Interviewer: The target is a TOBE domain-containing protein from an unclassified Mesorhizobium: PAMNMLRGEIAIDGGSPSFRGSGGISLPLAAVPSTGSGEQVVLGIRPEHLQLSQDEGIPVTVVVVEPTGSEVQLIGRTAGGDEIVANFRERHSFTPGETVRLTAEPGLIHLFHGETGQRFELRARQ

The starting nanobody, numbered sequentially along its chain, is: QVQLQESGGGLVQAGGSLRLSCAASGSITSSNLVGWYRQAPGKQREFVAISQDGETEYAGSVKGRFTISRDNAKNTVYLQMNSLEPEDTAVYYCNVAKGLKVYWGQGTQVTVSA

Predicted starting complex, target first:
């Protein structure tokens, strides 16, 4: 499945890097490029790497829920208008219109240049 | 909750070598992304090296001179720094991504004299 892509910028808060996206999205980053704060980036997260969170992560309004056997695909939308797809290996009950919070382990997050979509070399697997 | 403590910094002449250690208070595995970053006075913290699942990546300025490694049985991450240059002078920080959190150490000073 296609990777979720969110536009935003890198921020350095107290020495700790984070991603800042539209609609107030803020996610911690484990690996960042050598360029500094304010760089425009695209954050990528695979649907299978998203997980539900109680208090942190991306607020997503549920639009469609597609059960497939024991798995569930959630399609939702952020406050900034971005579509988010999440794949869960266990069945979850979601109601369209509800808001859930989705996050990912920082070690599984990808970064791309905002202008070109070219991957930063952080975490390149060759 | 993971606490990280760097050690091994100090003063060294250009061309010399240092090995930094980062001891973690909890277990780390090869799937946990670990990294080294550095911050020189007046500059932003910048990437040096990362390791995950047996793969490594280095900043261009240190590639070939620095090597990240780890001993997961000892919960320790290392940075071997060879052919040091005055431009490598900085406070060096390690980090570990474990679960949903990123943990940072307090840093160790490396000073390279001409």
């Amino acid at each position: 499945p296609a990777m979720n892509m969110l536009r935003g910028e890198i921020a350095i808060d107290g020495g700790s890097p984070s991603f800042r996206g539209s609609g107030g999205i803020s996610l911690p980053l484990a690996a960042v490029p050598s360029t500094g704060s304010g760089e425009q980036v695209v954050l990528g997260i695979r649907p299978e790497h998203l997980q539900l969170s109680q208090d942190e992560g991306i607020p997503v309004t549920v639009v469609v829920v597609e059960p497939t056997g024991s798995e569930v695909q959630l399609i939702g939308r952020t406050a900034g208008g971005d579509e988010i797809v999440a794949n869960f290996r266990e069945r979850h009950s979601f109601t369209p219109g509800e808001t859930v919070r989705l996050t990912a382990e920082p070690g599984l997050i990808h970064l791309f240049h905002g202008e070109t979509g070219q991957r930063f070399e952080l975490r390149a697997r060759q | 909750q993971v606490q990280l403590q760097e050690s091994g910094g100090g003063l060294v002449q250009a061309g010399g070598s240092l090995r930094l250690s980062c001891a973690a208070s909890g277990s780390i595995t090869s799937s946990n992304l670990v990294g080294w970053y550095r911050q020189a006075p007046g500059k932003q913290r910048e990437f040096v090296a990362i390791s995950q699942d047996g793969e490594t990546e280095y900043a261009g300025s240190v590639k070939g001179r620095f090597t990240i490694s780890r001993d997961n049985a000892k919960n320790t991450v290392y940075l071997q720094m060879n052919s040091l240059e005055p431009e490598d002078t900085a406070v060096y920080y390690c980090n570990v991504a474990k679960g949903l959190k990123v943990y940072w150490g307090q840093g160790t000073q490396v000073t390279v004299s001409a």

Designer: All structures and binding effects here are computed predictions, not experimental findings.

Interviewer: Binder Q52 hydrogen-bonds to target R125 and the backbone of target G107, while binder E55 rests against that arginine. Assume Q52Y and E55I are introduced. Is binding predicted to drop?

Designer: Yes, it's predicted to drop, so the starting design remains our reference. The variant has no reliable placement on the target. Losing the glutamine's hydrogen bonds may contribute, but the two mutations can't be separated here.

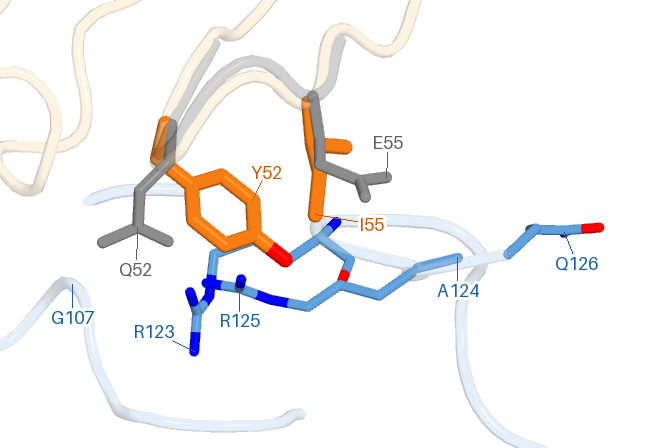
Q52Y and E55I overlaid on the reference pose, with old side chains gray, new ones orange, and target residues including G107 and R125 blue. Here and below, any dashes link polar atoms that lie close in one sampled model; a bond that most other predictions lack is treated as absent in the text.

Interviewer: In CDR3, L100 contacts target Q51, T103 and E105, and binder V102 contacts target A30 and P106. Do L100M and V102I compromise recognition?

Designer: No, predicted recognition improves, and this becomes the reference. M100 lies against target T103, A104 and E105, while I102 keeps the valine's partners and adds target P28 and L29. Broader nonpolar packing may outweigh what disappears: hydrogen bonds from binder Y37 and E57 to the target backbone at V32 and L122, respectively, and binder I50's contact with target R123. Neither mutation can take sole credit.

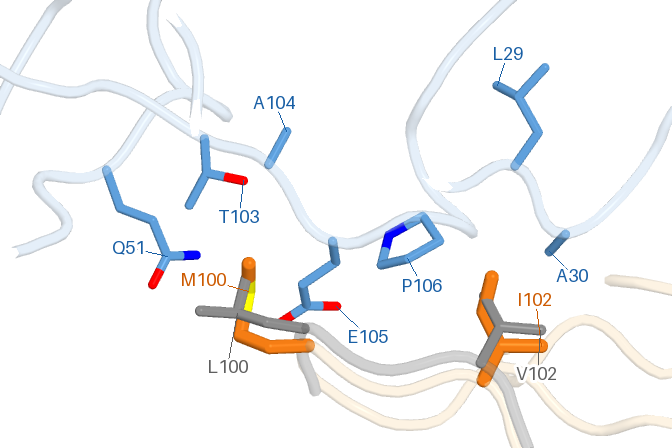
L100M and V102I beside target L29, A30, Q51 and T103 through P106.

Interviewer: N95 in CDR3 hydrogen-bonds to the backbone of target A30. Claim: the N95T variant is a better binder than the reference. Agree or disagree?

Designer: Disagree; it's predicted to bind far worse, with no dependable pose. Threonine is also polar, but its shorter, branched shape may fit poorly against that backbone.

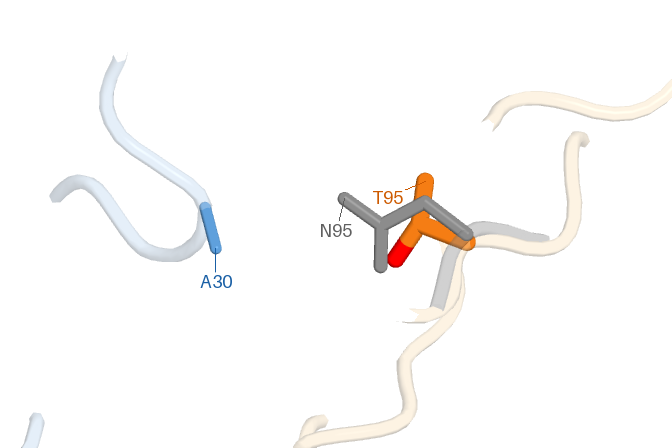
N95T overlaid on the reference pose near target A30.

Interviewer: G99 in CDR3 only grazes target E105 and P106. Indicate whether G99E raises, lowers or preserves binding.

Designer: It lowers predicted binding sharply, and no clear complex emerges. Glutamate could repel target E105, or the loop may need glycine's small size and backbone freedom.

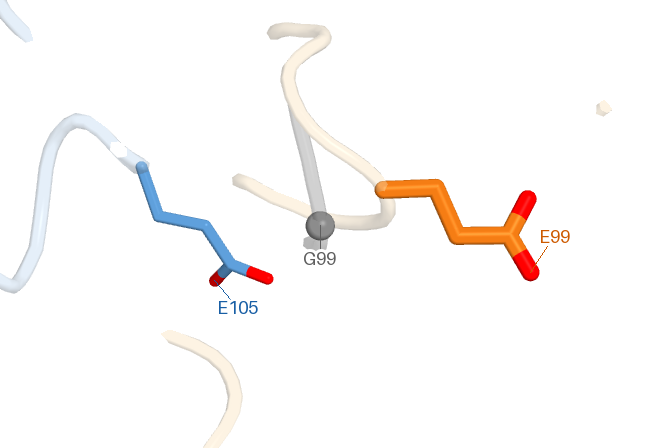
G99E beside target E105.

Interviewer: Compare G99N, at that same lightly touching position, with the reference. Which binds more tightly?

Designer: The reference, by a wide predicted margin. The variant's placement is again uncertain. Asparagine is neutral, so charge repulsion can't explain both results, and losing glycine itself looks the likelier cause.

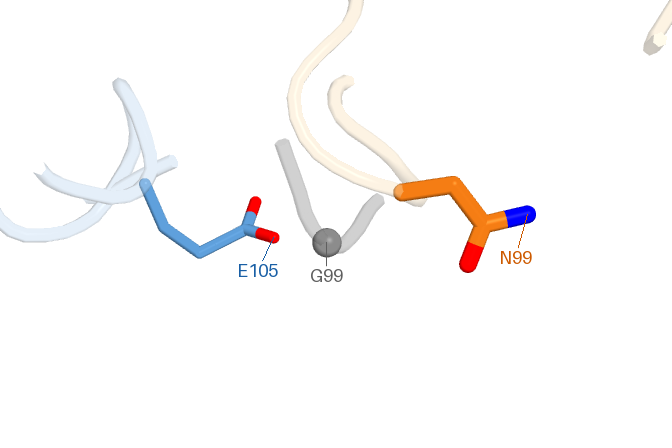
G99N beside target E105.

Interviewer: L33 in CDR1 sits against target A30 and A31. Assume L33N is introduced. Is binding predicted to drop?

Designer: Yes, it's predicted to drop steeply, leaving no trustworthy pose. The alanines' methyl groups probably make poor partners for a polar amide, which gives up hydrogen bonds to water when buried.

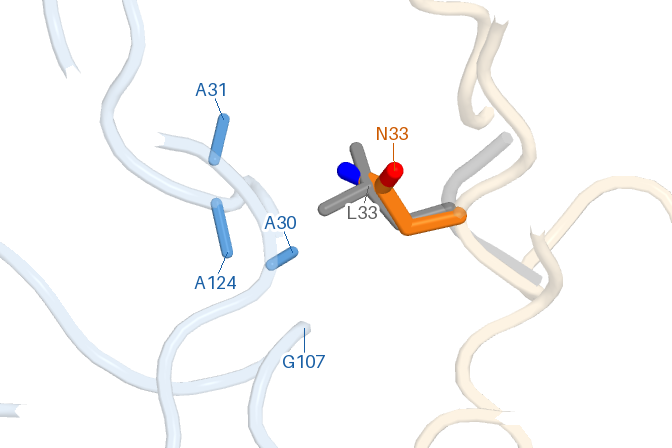
L33N with target A30, A31, G107 and A124.

Interviewer: Does L33P, replacing the same leucine against those alanines, compromise recognition?

Designer: No, predicted recognition improves greatly, and L33P joins the reference. P33 nestles against target A30 and G107, and its neighbors adjust. Binder Y37 gains contact with target A31 and moves its hydrogen bond along the target backbone from A30 to V32, which binder F47 now touches too. Target A30 also loses its hydrogen bond with binder N95 and its contact with binder I102. Proline's compact, nonpolar ring may suit this patch while stiffening the loop in a useful shape.

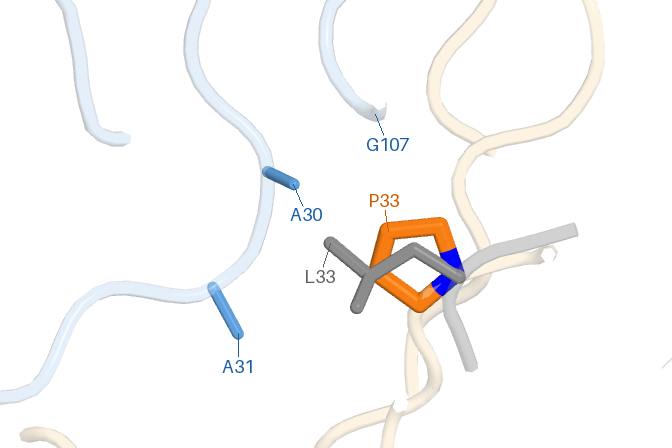
L33P with target A30, A31 and G107.

Interviewer: Binder G99 still skims target E105 and P106, while binder I102 contacts target P28, L29 and P106. Claim: G99S with I102F makes a better binder. Agree or disagree?

Designer: Disagree; predicted binding is far worse, without a credible pose. Serine may share the problem of the other glycine replacements, and phenylalanine may be too bulky. Either could be responsible.

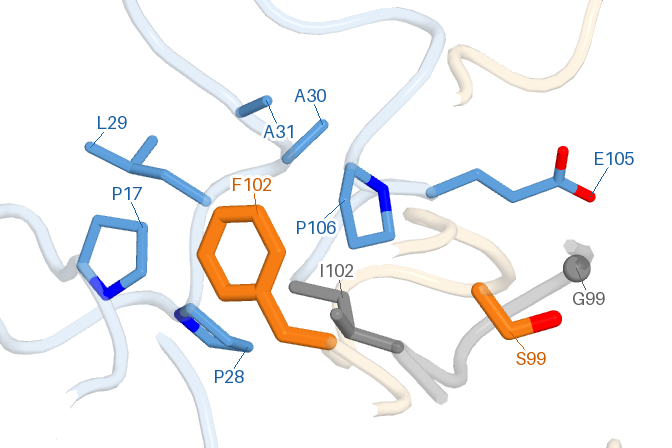
G99S and I102F overlaid on the reference pose near target P28, L29, E105 and P106.

Interviewer: I50 in CDR2 touches target A31 and L122, and binder M100 touches target Q51, T103, A104 and E105. Indicate whether I50M with M100L raises, lowers or preserves binding.

Designer: The pair raises predicted binding and is carried forward. M50 keeps the same partners, while the restored L100 touches just target Q51 and E105. These contacts don't explain the gain. Flexible methionine might fit better at position 50, but neither mutation is isolated.

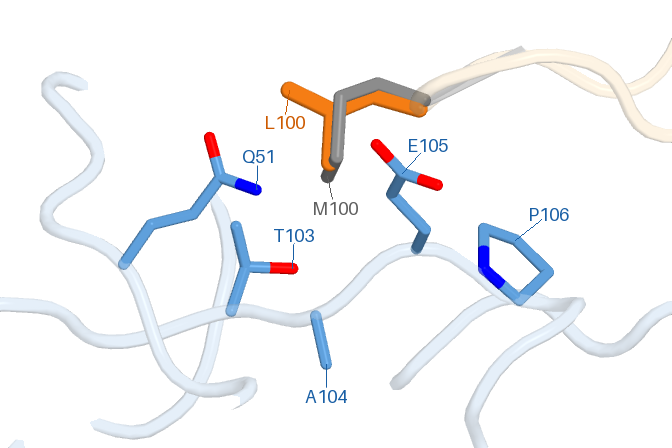
M100L with target Q51 and T103 through P106.

Interviewer: V34 in CDR1 has marginal contact with target A31, and binder I102 lies against target P28, L29 and P106. Compare the variant carrying V34L and I102P with the reference. Which binds more tightly?

Designer: The reference is predicted to bind far more tightly. The variant adopts a different pose, with P102 against target P96 and binder L34 lacking any consistent partner. Proline might distort CDR3 and forfeit isoleucine's packing, though the leucine could also contribute.

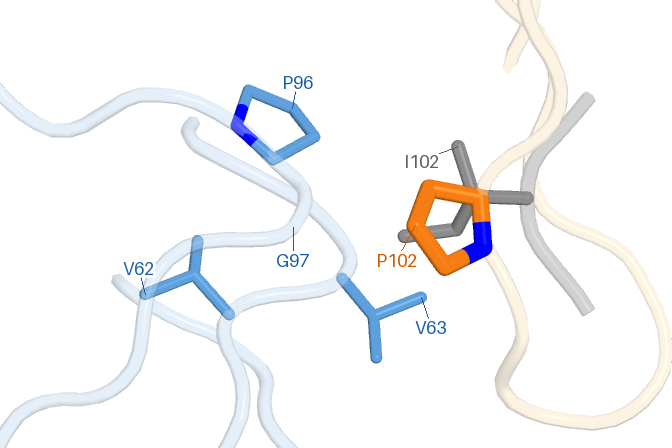
I102P near target V62, V63, P96 and G97, with the reference binder overlaid on the variant's pose.

Interviewer: Binder Q52 retains its hydrogen bond to the backbone of target G107. Assume Q52Y is introduced alone. Is binding predicted to drop?

Designer: Yes, the predicted drop is large, and the nanobody can't be placed reliably. In this background, tyrosine is harmful without E55I. Its ring probably can't fit where glutamine's slender side chain reaches the backbone.

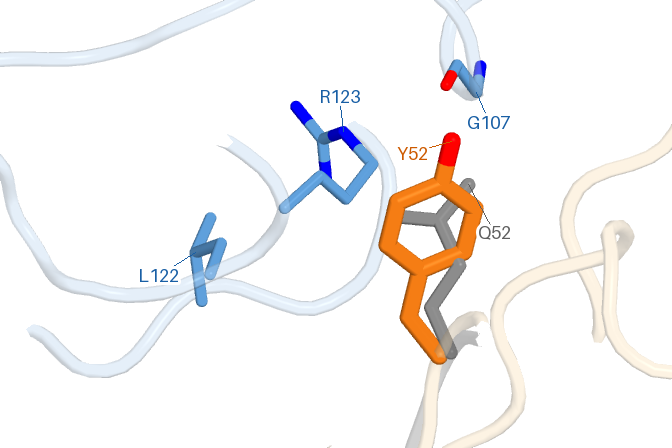
Q52Y overlaid on the reference pose near target G107, L122 and R123.

Interviewer: Binder N95 now only brushes target A31. Does N95L compromise recognition?

Designer: Yes, predicted recognition is severely compromised. Yet binder L95 and F47 both gain packing against target A31, so the contacts don't account for the loss. Taken with N95T, this suggests asparagine's shape and polarity matter even when it makes little direct contact.

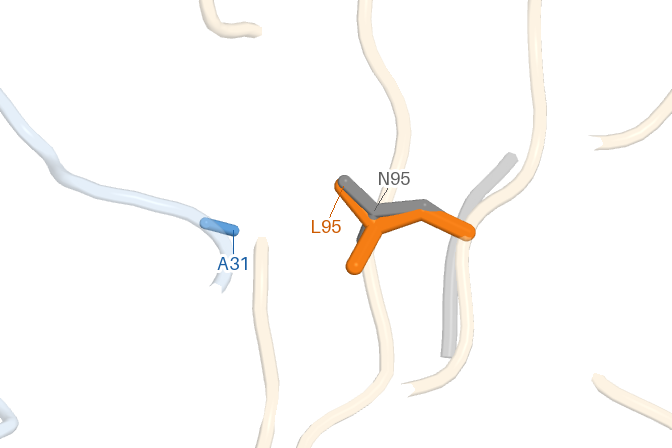
N95L beside target A31.

Interviewer: Binder Q52 bonds to the target backbone at G107, and binder L100 leans on target Q51 and E105. Claim: Q52R with L100P binds better than the reference. Agree or disagree?

Designer: Disagree; it's expected to bind much worse, and its pose is unresolved. Arginine may be too long to reproduce glutamine's hydrogen bond, and proline may bend CDR3 unfavorably. The blame can't be divided between them.

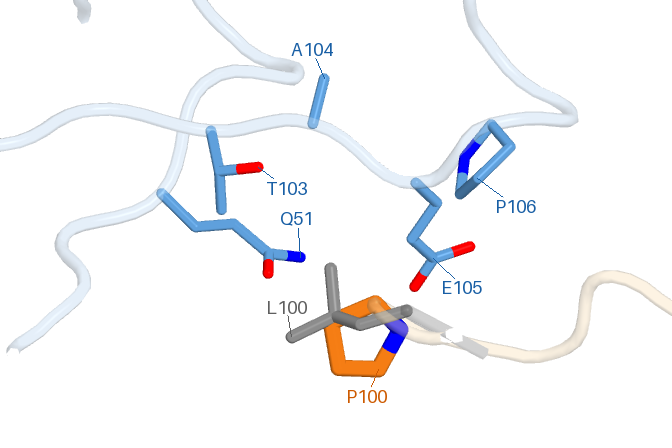
L100P with target Q51 and T103 through P106.

Interviewer: Indicate whether Q52W, replacing that same partner of target G107, raises, lowers or preserves binding.

Designer: It greatly lowers predicted binding, with no convincing placement. Tryptophan can donate a hydrogen bond, as can tyrosine and arginine, so size and geometry seem to matter more here than that ability alone.

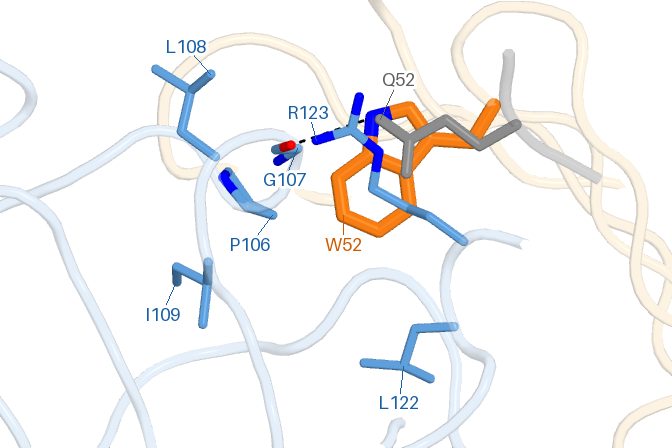
Q52W with target P106 through I109, L122 and R123.

Interviewer: G35 in CDR1 and N95 in CDR3 both just reach target A31. Compare the variant carrying G35K and N95L with the reference. Which binds more tightly?

Designer: The reference, by a large predicted margin; the variant finds no well-defined pose. Lysine could crowd the target's alanine, but N95L is already damaging alone, so this says little about G35K.

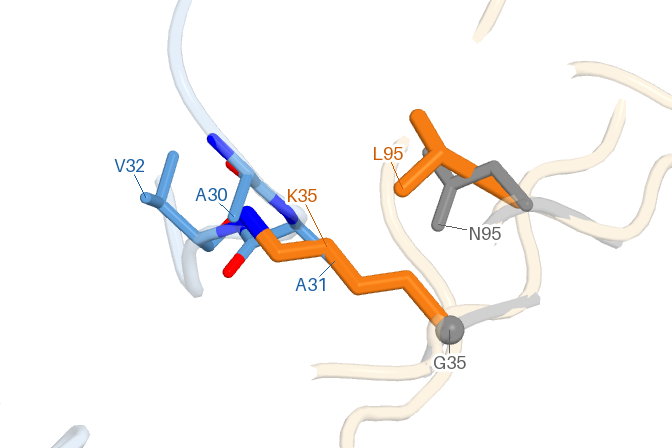
G35K and N95L overlaid on the reference pose near target A30, A31 and V32.

Interviewer: Binder G35 lightly touches target A31, as binder G99 does target E105 and P106. Assume G35N and G99H are introduced. Is binding predicted to drop?

Designer: Yes, it's predicted to fall substantially, and the bound arrangement is uncertain. Both sites may lack room for a side chain, although replacing G99 could be enough to explain the result.

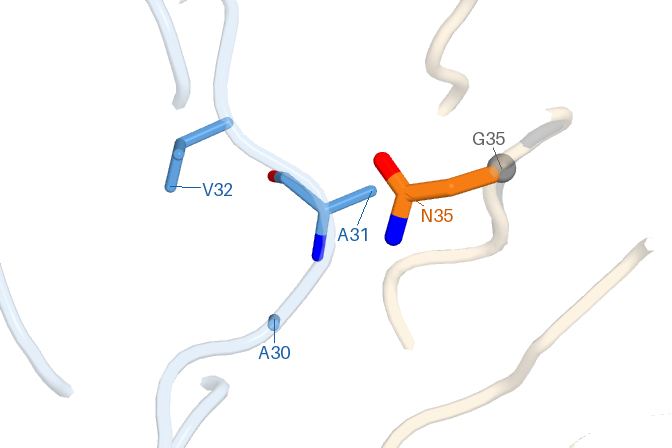
G35N overlaid on the reference pose near target A30, A31 and V32.

Interviewer: Binder V34 scarcely meets target A31. Does V34M compromise recognition?

Designer: Yes, predicted recognition suffers badly, and the reference stands. M34 makes no persistent target contact. Binder L100 gains target T103 and A104, but binder Y37, M50 and E57 lose their packing against target A31, L122 and E121, respectively. A larger residue at position 34 may disturb the nanobody's core and shift its binding face, which would also fit the variant containing V34L.

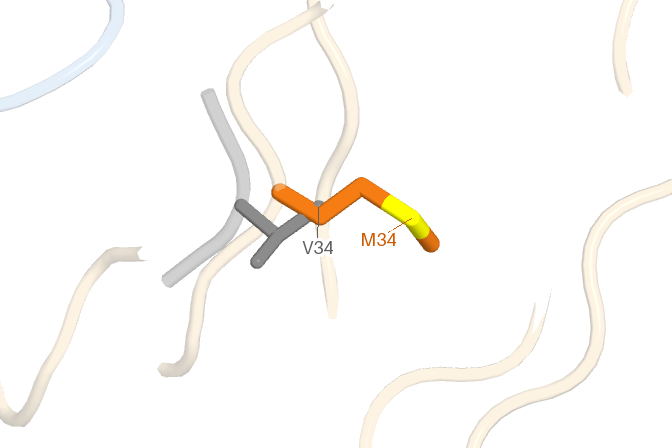
V34M, with no target residue close enough to be drawn.

Interviewer: Which design is best overall?

Designer: The one carrying L33P, I50M and V102I, with position 100 back at leucine. It's predicted to bind far better than the starting nanobody, and its interface is modelled with confidence.

Its sequence is: QVQLQESGGGLVQAGGSLRLSCAASGSITSSNPVGWYRQAPGKQREFVAMSQDGETEYAGSVKGRFTISRDNAKNTVYLQMNSLEPEDTAVYYCNVAKGLKIYWGQGTQVTVSA

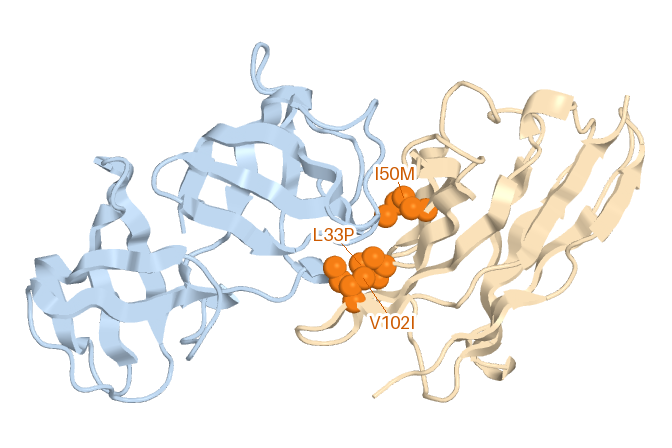
The whole final complex, with the target pale blue, the binder pale orange, and the side chains at L33P, I50M and V102I as orange spheres.

Interviewer: What does this target want from a binder?

Designer: The predictions favor close nonpolar packing along target P28 through P33, supplied by binder P33, Y37, F47, M50, A97 and I102. Proline at binder position 33 has the clearest support, since methionine at 50 and isoleucine at 102 each arrive with another mutation. They also favor well-placed hydrogen bonds to the target backbone, from binder Y37 to target V32 and from binder Q52 to target G107.

Around that center, binder L100 covers target Q51 and E105, binder E55 forms a salt bridge with target R125, and binder E57 rests on target P33, E121 and L122. Framework R45 and W104 meet target G15 through P17. These framework residues, like Y37 and F47, are never varied, so their preferences remain open.

On the binder, the predictions favor keeping glycine at 99, asparagine at 95 and valine at 34, despite their faint contacts, and more tentatively glycine at 35. They disfavor polar asparagine at 33 and large aromatics at 52. Proline at 100, and proline or phenylalanine at 102, also look risky, though that evidence comes only from paired mutations.